# Mutating an antibody against a PadR regulator domain

The target is a transcription regulator PadR N-terminal domain-containing protein from Cytophagales.

Target sequence: MKKLKLGAFEELVLLTTGVLQDNAYGVTIKLELEEQLNKSISLGALYSALQRLEEKGWVNSRIGGITEKQGGRRKQYFDITKEGMSILDEVRAMRNSLFDRLPQAKINLIKP

Starting antibody Fv, with its heavy chain (HC) and light chain (LC) each numbered sequentially: VH: QVQLQESGPGLVKPSETLSLTCTVSGFSARKFAIHWVRQAPGKGLEWLGVIEPDRSTYYNTPFTSRLTISVDTSKNQFSLKLSSVTAADTAVYYCARELVDSLDHWGQGTLVTVSS VL: EIVLTQSPDFQSVTPKEKVTITCRASQSVGTSLHWYQQKPDQSPKLLIKHASELESGIPSRFSGSGSGTDFTLTINSLEAEDAATYYCQQSEDYPLTFGQGTKLEIK

A model of the two together, with the target as the first chain:
Amino acid sequence: MKKLKLGAFEELVLLTTGVLQDNAYGVTIKLELEEQLNKSISLGALYSALQRLEEKGWVNSRIGGITEKQGGRRKQYFDITKEGMSILDEVRAMRNSLFDRLPQAKINLIKP
Amino acid sequence: QVQLQESGPGLVKPSETLSLTCTVSGFSARKFAIHWVRQAPGKGLEWLGVIEPDRSTYYNTPFTSRLTISVDTSKNQFSLKLSSVTAADTAVYYCARELVDSLDHWGQGTLVTVSS
Amino acid sequence: EIVLTQSPDFQSVTPKEKVTITCRASQSVGTSLHWYQQKPDQSPKLLIKHASELESGIPSRFSGSGSGTDFTLTINSLEAEDAATYYCQQSEDYPLTFGQGTKLEIK
């Protein structure tokens, strides 16, 4: 696993960016995450995660034109890359492999 | 299929409030920014304003005191209210969806005439 | 506010000819410039986004180019159905603005 530590929050941000497809920008990513998590998300934490994901090559960002403004009218859109999709799939497969090895007796602890 | 449809009264008296609804389908009103644009007969396109998914609004300068854009996400409906109208507000009014900075789908438009 | 000036205002064109419409911005808009087609009694339709990206479903005879302040919409081999008014629009800064429009008619 050479993802350089995909954190739990980073994974959620990356998944959300992929789910939103062409419509992924700060406002929409934040709102989607808040809906899924049922709690408020800091814009600062979101942009920090997106910046780290971009540095790792897992998202690309796009700003129209030569101006690099953010917020308001000018939106910075994010697209998940092939590498980003690959790391999501790898992490999911690893988690599923471990979950599938859980003893049935332990799984039954959460049944009524 | 992405669709937008404007509706409202075709005739509004001077000094009253113009009130329009944009009903959307094929996408969630919660997740997309919606713009309002108008076109006076025989004239060009004039941007009125936008409402973002977080309910933030931005209005064109001449309209900041008269224009209100809102959304009811449970009804998939956007609303425009323009107060104190005059004959200069006679136009076809459009709602349009924003995707990646461009207006990729437009409603059919609804003509509003301001007349006594 | 960013003013967009289109040229020409009006053009009468023979089918199969190449048509060029220009849009000049009063200040740089980068590539945040989009083109719309409006046929009589219809709503505008997105043709070109981000200066040069063809919208899905738009015929390949349409193309766009430019960045900064000078932009061009080109129709390579005009069809009769292309008779319409064409608008450029910038999304670089509020308020969003449109050019005054270019009306194309078929001879």
């Amino acid at each position: 696993m050479k993802k350089l530590k995909l954190g739990a929050f980073e994974e959620l941000v990356l998944l959300t960016t992929g789910v939103l497809q062409d419509n992924a920008y700060g406002v929409t990513i934040k709102l989607e995450l808040e809906e899924q998590l049922n709690k408020s998300i800091s814009l600062g934490a979101l942009y920090s995660a997106l910046q780290r994901l971009e540095e790792k090559g897992w998202v690309n960002s796009r700003i129209g034109g030569i101006t690099e403004k953010q917020g308001g009218r000018r939106k910075q859109y994010f697209d998940i890359t092939k590498e980003g999709m690959s790391i999501l799939d790898e992490v999911r497969a690893m988690r599923n492999s471990l979950f599938d090895r859980l003893p049935q007796a332990k799984i039954n602890l959460i049944k009524p | 299929q992405v669709q937008l449809q404007e509706s409202g009264p075709g005739l509004v008296k001077p000094s009253e409030t113009l009130s329009l609804t944009c009903t959307v389908s094929g996408f969630s009103a919660r997740k997309f920014a919606i713009h309002w644009v108008r076109q006076a007969p025989g004239k060009g396109l004039e941007w009125l304003g936008v409402i973002e998914p977080d309910r933030s609004t931005y209005y064109n300068t001449p309209f900041t005191s008269r224009l209100t854009i809102s959304v009811d996400t449970s009804k998939n409906q956007f609303s425009l209210k323009l107060s104190s109208v005059t004959a200069a507000d006679t136009a076809v009014y459009y709602c349009a969806r924003e995707l990646v900075d461009s207006l990729d789908h437009w409603g059919q438009g609804t003509l509003v005439t301001v007349s006594s | 506010e960013i003013v967009l000036t289109q040229s020409p205002d009006f053009q009468s064109v023979t089918p199969k000819e190449k048509v060029t419409i220009t849009c000049r911005a009063s200040q740089s808009v980068g590539t945040s410039l989009h083109w719309y087609q409006q046929k009589p009694d219809q709503s505008p339709k997105l043709l070109i986004k981000h200066a040069s990206e063809l919208e899905s479903g738009i015929p390949s005879r349409f193309s766009g180019s430019g960045s900064g302040t000078d932009f061009t919409l080109t129709i390579n081999s005009l069809e009769a159905e292309d008779a319409a008014t064409y608008y450029c629009q910038q999304s670089e800064d509020y308020p969003l603005t449109f050019g005054q429009g270019t009306k194309l008619e078929i001879k």

Every structure here, and every gain, loss or neutral effect, is computed rather than measured.

## Step 1: LC G30D and LC T31Y

LC G30 grazes target I66, and LC T31 brushes target G64, G65 and I66. Are G30D and T31Y likely to strengthen binding?

Prediction: No, they are probably neutral, so the starting antibody remains the working design. LC D30 only skims target R74, and LC Y31 finds no lasting partner, suggesting that these positions are peripheral.

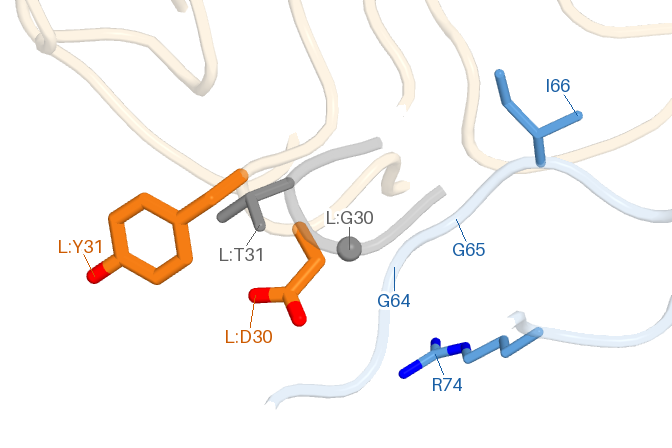
LC G30D and T31Y near target G64, G65, I66 and R74, with old side chains gray, new ones orange and target residues blue. In every panel, a dashed line is a polar contact in that particular model; the text follows the consensus of the predictions, so the two can differ.

## Step 2: HC K31L

HC K31 forms a salt bridge with target E32 and a backbone hydrogen bond to target N23. Does K31L gain or lose predicted affinity?

Prediction: It gains a great deal and becomes the working design. HC L31 keeps the backbone bond and rests against target T28, while HC R30 now meets target E35. HC E52 and D54 lose their contacts with target Y25 and V27, respectively. Nonpolar packing on this helix seems worth more than the lysine's salt bridge.

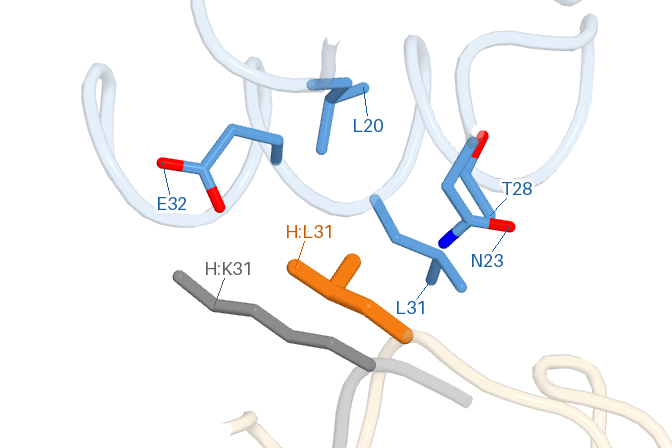
HC K31L among target L20, N23, T28, L31 and E32.

## Step 3: HC L31W and HC P53S

HC L31 contacts target N23 and T28, while HC P53 lightly touches target Y25, V27, T28 and L31. Are L31W and P53S expected to damage the interface?

Prediction: Yes, binding likely suffers badly, and both are dropped. The variant cannot be placed reliably, so contacts offer no explanation. Tryptophan's bulk or the loss of proline's rigidity could be responsible.

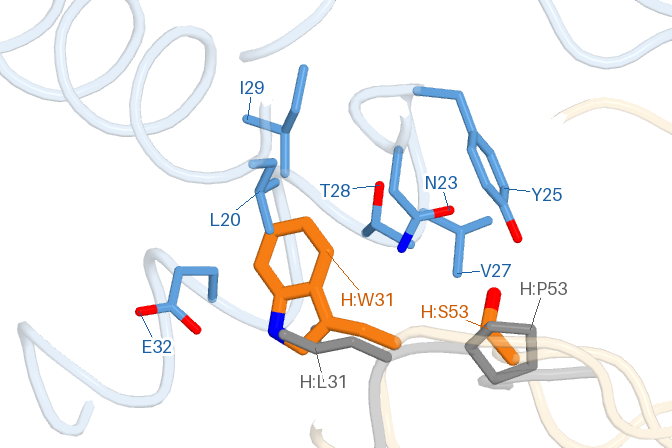
HC L31W and P53S laid onto the earlier design's pose, near target N23, Y25, T28 and E32.

## Step 4: HC F32Y and HC L99F

HC F32 lies against target N23, and HC L99 against target D22 and N23. Are F32Y and L99F likely to tighten binding?

Prediction: No, they probably weaken it, and neither is kept. Both larger residues retain their partners. LC S91 and L96 gain contact with target I66, but HC R30 leaves target E35. These exchanges do not clearly explain the decline.

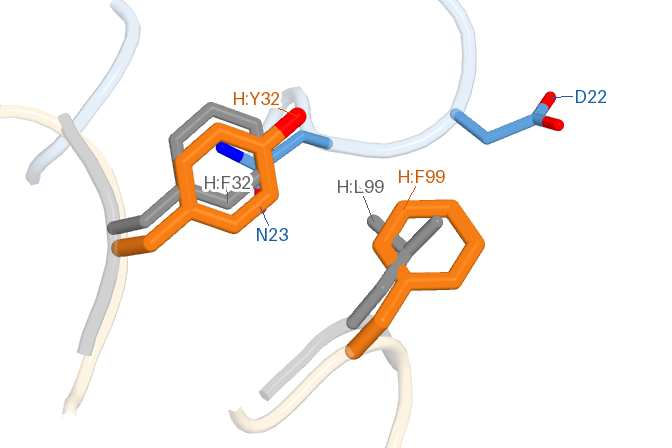
HC F32Y and L99F beside target D22 and N23.

## Step 5: HC L31Y and HC E52R

HC L31 sits on target T28, and HC E52 forms a salt bridge with target K75. Do L31Y and E52R raise or lower computed affinity?

Prediction: They lower it, so the working design stands. The pose shifts, with HC Y31 reaching target L31 and E32, and HC R52 turning to target E68 and K69. HC D101 now pairs with target K75, but HC R30 loses target E32 and E35. Reversing the charge beside a lysine may drive the shift, though the tyrosine could contribute.

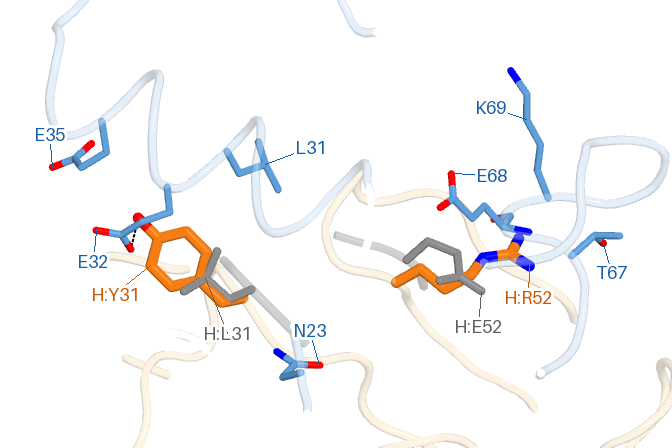
HC L31Y and E52R with target N23, L31, E32, E68 and K69.

## Step 6: HC P53T and HC E98D

HC P53 sits loosely by target Y25, V27, T28 and L31, and HC E98 pairs with target K75. Are P53T and E98D predicted to harm the interface?

Prediction: Yes, severely, and both are discarded. No dependable pose emerges, leaving the cause uncertain. The shorter aspartate might fail to reach the lysine, or threonine might reshape CDR-H2.

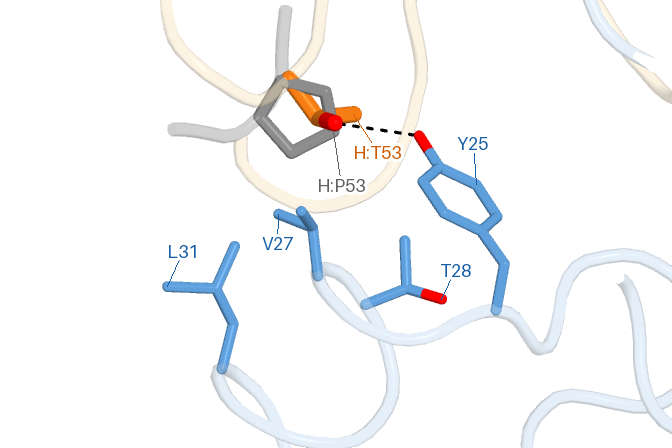
HC P53T near target Y25, V27, T28 and L31.

## Step 7: HC L31D

HC L31 leans on target T28 and bonds to target N23 through its backbone. Is L31D likely to strengthen binding?

Prediction: No, it probably weakens it greatly, and leucine stays. HC D31 keeps the backbone bond but loses the packing. New contacts elsewhere, including a salt bridge from HC R30 to target E35, do not compensate. Aspartate is costly to strip of water and may also be repelled by target E32.

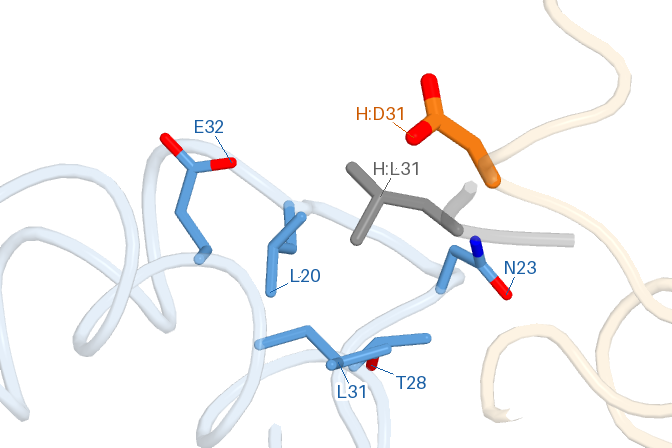
HC L31D among target L20, N23, T28, L31 and E32.

## Step 8: HC F32V and LC S32I

HC F32 rests on target N23, while LC S32 grazes target G65 and I66. Does the variant with F32V and S32I gain or lose modelled affinity?

Prediction: It loses affinity and is set aside. HC V32 hardly reaches target N23, LC I32 has no stable contact, and HC D101 loses its hydrogen bond to target G65. Valine may be too short, or isoleucine may disturb the neighboring loops.

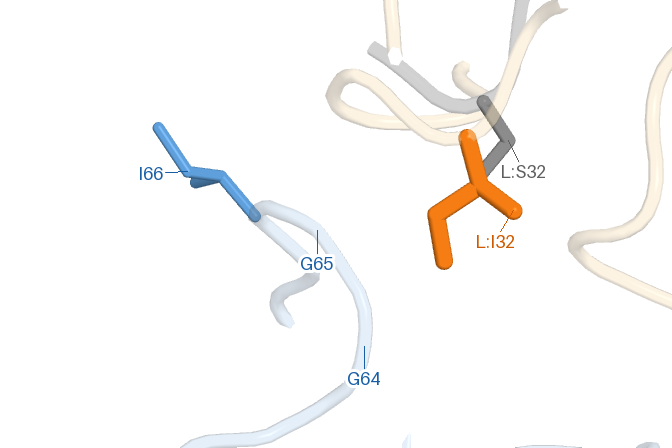
LC S32I beside target G64, G65 and I66.

## Step 9: HC L31F and HC D101A

HC L31 packs against target T28, and HC D101 lies on target G65, hydrogen bonding to its backbone. Are L31F and D101A expected to damage the interface?

Prediction: Yes, binding likely suffers heavily, so neither is carried forward. HC F31 contacts target L31 and E32 instead of T28, and the salt bridge from HC R30 moves from target E32 to E35. HC A101 still touches target G65 but lacks the hydrogen bond. Either mutation could account for the loss.

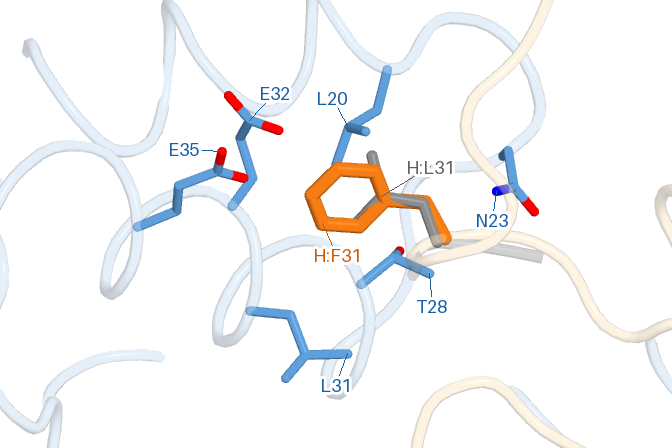
HC L31F with target N23, T28, L31, E32 and E35.

## Step 10: HC R30H and HC V100F

HC R30 pairs with target E32 and leans on E35, while HC V100 contacts target D22 and Y77. Are R30H and V100F likely to improve binding?

Prediction: No, the effect is probably neutral, and the working design is unchanged. HC H30 hydrogen bonds to target E35, and HC F100 lies against target R62 and Y77. New contacts may offset the lost salt bridge.

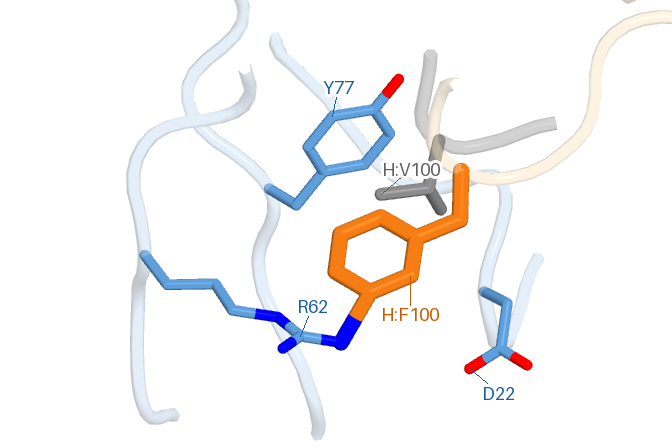
HC V100F near target D22, R62 and Y77.

## Step 11: HC L31Y and HC D101G

HC L31 meets target T28, and HC D101 bonds to the backbone of target G65. Does predicted affinity rise or fall with L31Y and D101G?

Prediction: It falls, and both are dropped. HC Y31 again settles on target L31 and E32, hydrogen bonding to the latter, while HC R30 switches its salt bridge to target E35. HC G101 only brushes target G65 and I66. The ring may displace the arginine, and glycine may loosen CDR-H3.

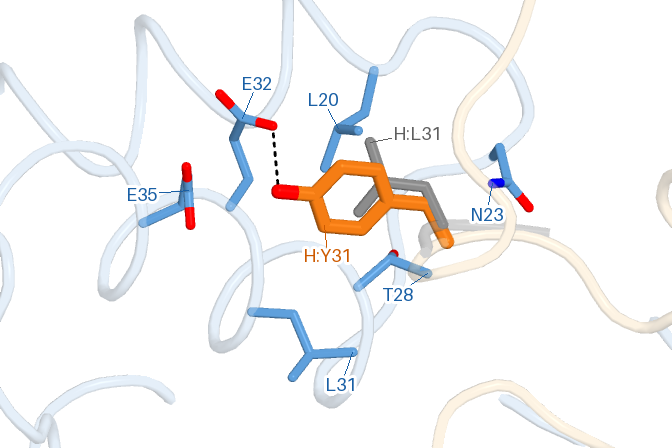
HC L31Y with target N23, T28, L31, E32 and E35.

## Step 12: HC V100R and LC E53T

HC V100 rests against target D22 and Y77, whereas LC E53 has no consistent target contact. Are V100R and E53T expected to hurt the interface?

Prediction: No, they likely benefit binding, and both enter the working design. HC R100 stays against target Y77 and forms salt bridges with target D22 and D79. HC D101 also gains a hydrogen bond to target Y77, while LC T53 remains unengaged. Arginine plausibly suits this acidic patch, although its effect is not isolated.

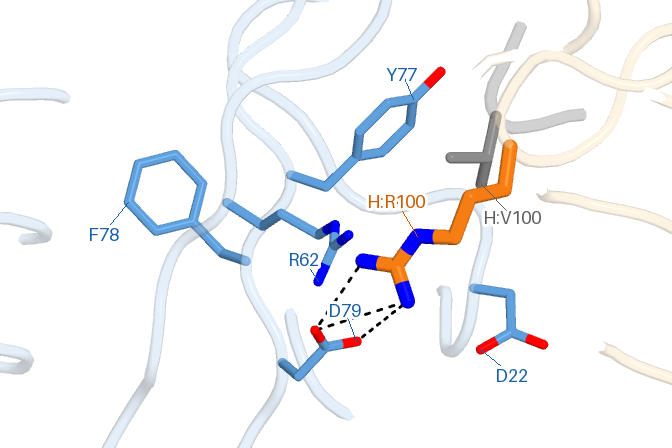
HC V100R among target D22, R62, Y77 and D79.

## Step 13: HC R30W and LC S91Q

HC R30 now forms salt bridges with target E32 and E35 and bonds to the backbone of target L31. LC S91 skims target G65 and I66. Are R30W and S91Q likely to strengthen binding?

Prediction: Yes, likely, and both join the working design. HC W30 spreads across target L31, E32 and E35, while LC Q91 keeps only the same faint contacts. Target R73 gains a salt bridge from HC D54 and a hydrogen bond from HC S56. Broad packing may outweigh exposed charge pairs, but either mutation could contribute.

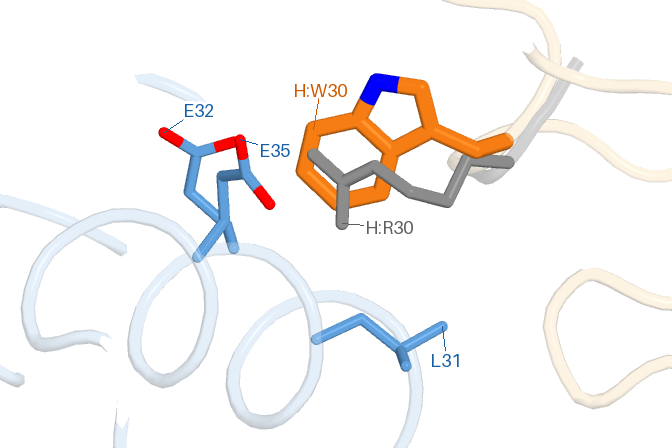
HC R30W beside target L31, E32 and E35.

## Step 14: HC F32Y and LC Y94T

HC F32 touches target N23, and LC Y94 lies against target I66 and G72. Do F32Y and Y94T add to or reduce computed affinity?

Prediction: They reduce it, and neither is kept. HC Y32 retains its contact, but LC T94 moves to target R73, which loses its bonds to HC D54 and S56. LC E92 also trades a backbone bond with target T67 for one with R74. The LC Y94 ring may help position this target loop, though F32Y also features in step 4's decline.

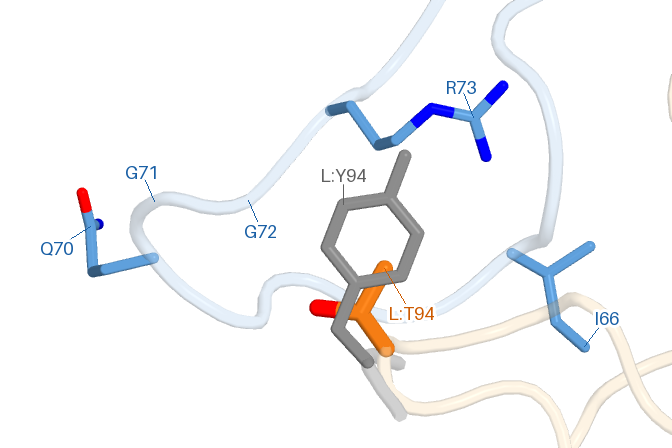
LC Y94T near target I66, G72 and R73.

## Step 15: HC P53L and HC D54S

HC P53 now presses on target T28, and HC D54 pairs with target R73. Are P53L and D54S predicted to damage the interface?

Prediction: Yes, binding likely drops sharply, so the working design stands. HC L53 makes only glancing contacts, and HC S54 has no steady partner. HC E52 loses target K75, and HC S56 loses target R73. Removing both proline and a negative charge probably unsettles CDR-H2 beside these basic residues.

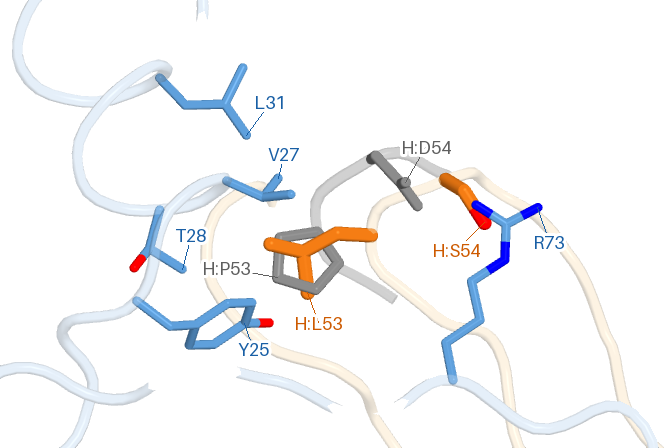
HC P53L and D54S with target Y25, V27, T28, L31 and R73.

## Step 16: HC R100K and LC E92D

HC R100 bridges target D22 and D79 and lies on Y77. LC E92 pairs with target R74, rests on target T67 and shares a backbone hydrogen bond with it. Are R100K and E92D likely to enhance binding?

Prediction: No, they probably weaken it greatly, and both are discarded. HC K100 keeps the same partners, while LC D92 holds target R74 but loses T67. HC D54 and S56 also release target R73. The shorter acid may misalign the target loop, or lysine may bridge two acids less well than arginine.

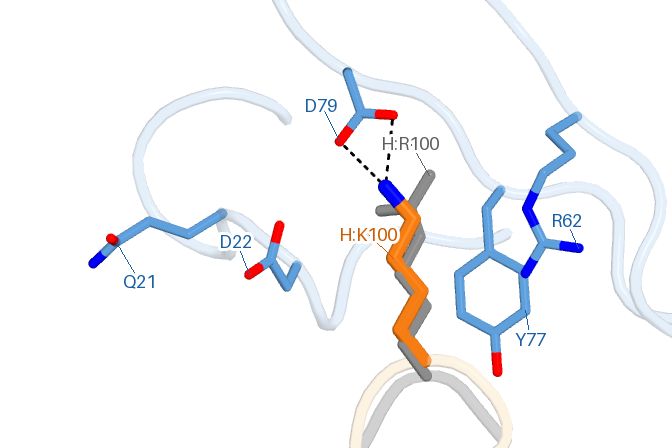
HC R100K among target D22, R62, Y77 and D79.

## The design with HC R30W, K31L and V100R, and LC E53T and S91Q

The best design combines steps 2, 12 and 13. It is predicted to bind far better than the starting antibody, with a confidently modelled interface.

Final sequence: VH: QVQLQESGPGLVKPSETLSLTCTVSGFSAWLFAIHWVRQAPGKGLEWLGVIEPDRSTYYNTPFTSRLTISVDTSKNQFSLKLSSVTAADTAVYYCARELRDSLDHWGQGTLVTVSS VL: EIVLTQSPDFQSVTPKEKVTITCRASQSVGTSLHWYQQKPDQSPKLLIKHASTLESGIPSRFSGSGSGTDFTLTINSLEAEDAATYYCQQQEDYPLTFGQGTKLEIK

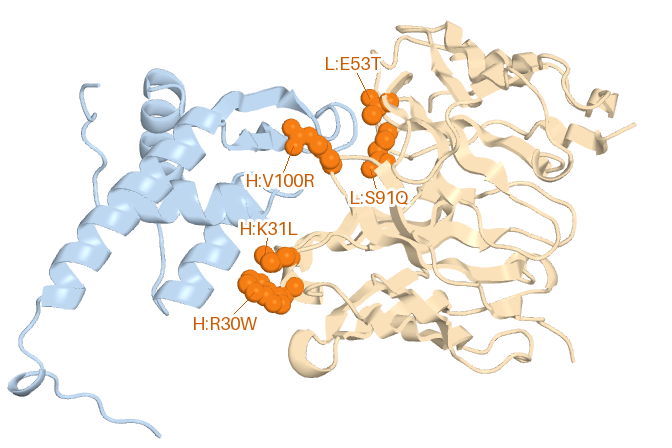
The whole final complex, with the target pale blue, the binder pale orange and side chains that differ from the start as orange spheres.

Along the target helix from T28 to E35, the predictions favor nonpolar packing, with leucine at HC 31 and tryptophan at HC 30. Leucine has the clearest support, far outperforming lysine and aspartate in single mutations. The other preferences are inferred from paired mutations and contacts.

Elsewhere, they favor complementary charges with enough reach: HC R100 for target D22 and D79, HC E52 and E98 for target K75, HC D54 for target R73, and LC E92 for target R74. They also favor keeping the rings of HC F32 and LC Y94, the compact HC P53 and the hydrogen-bonding HC D101.

They argue against a charged or aromatic residue at HC 31, replacing HC P53, and shortening or reversing the interface acids. Even mutations that preserve charge can carry a large predicted cost.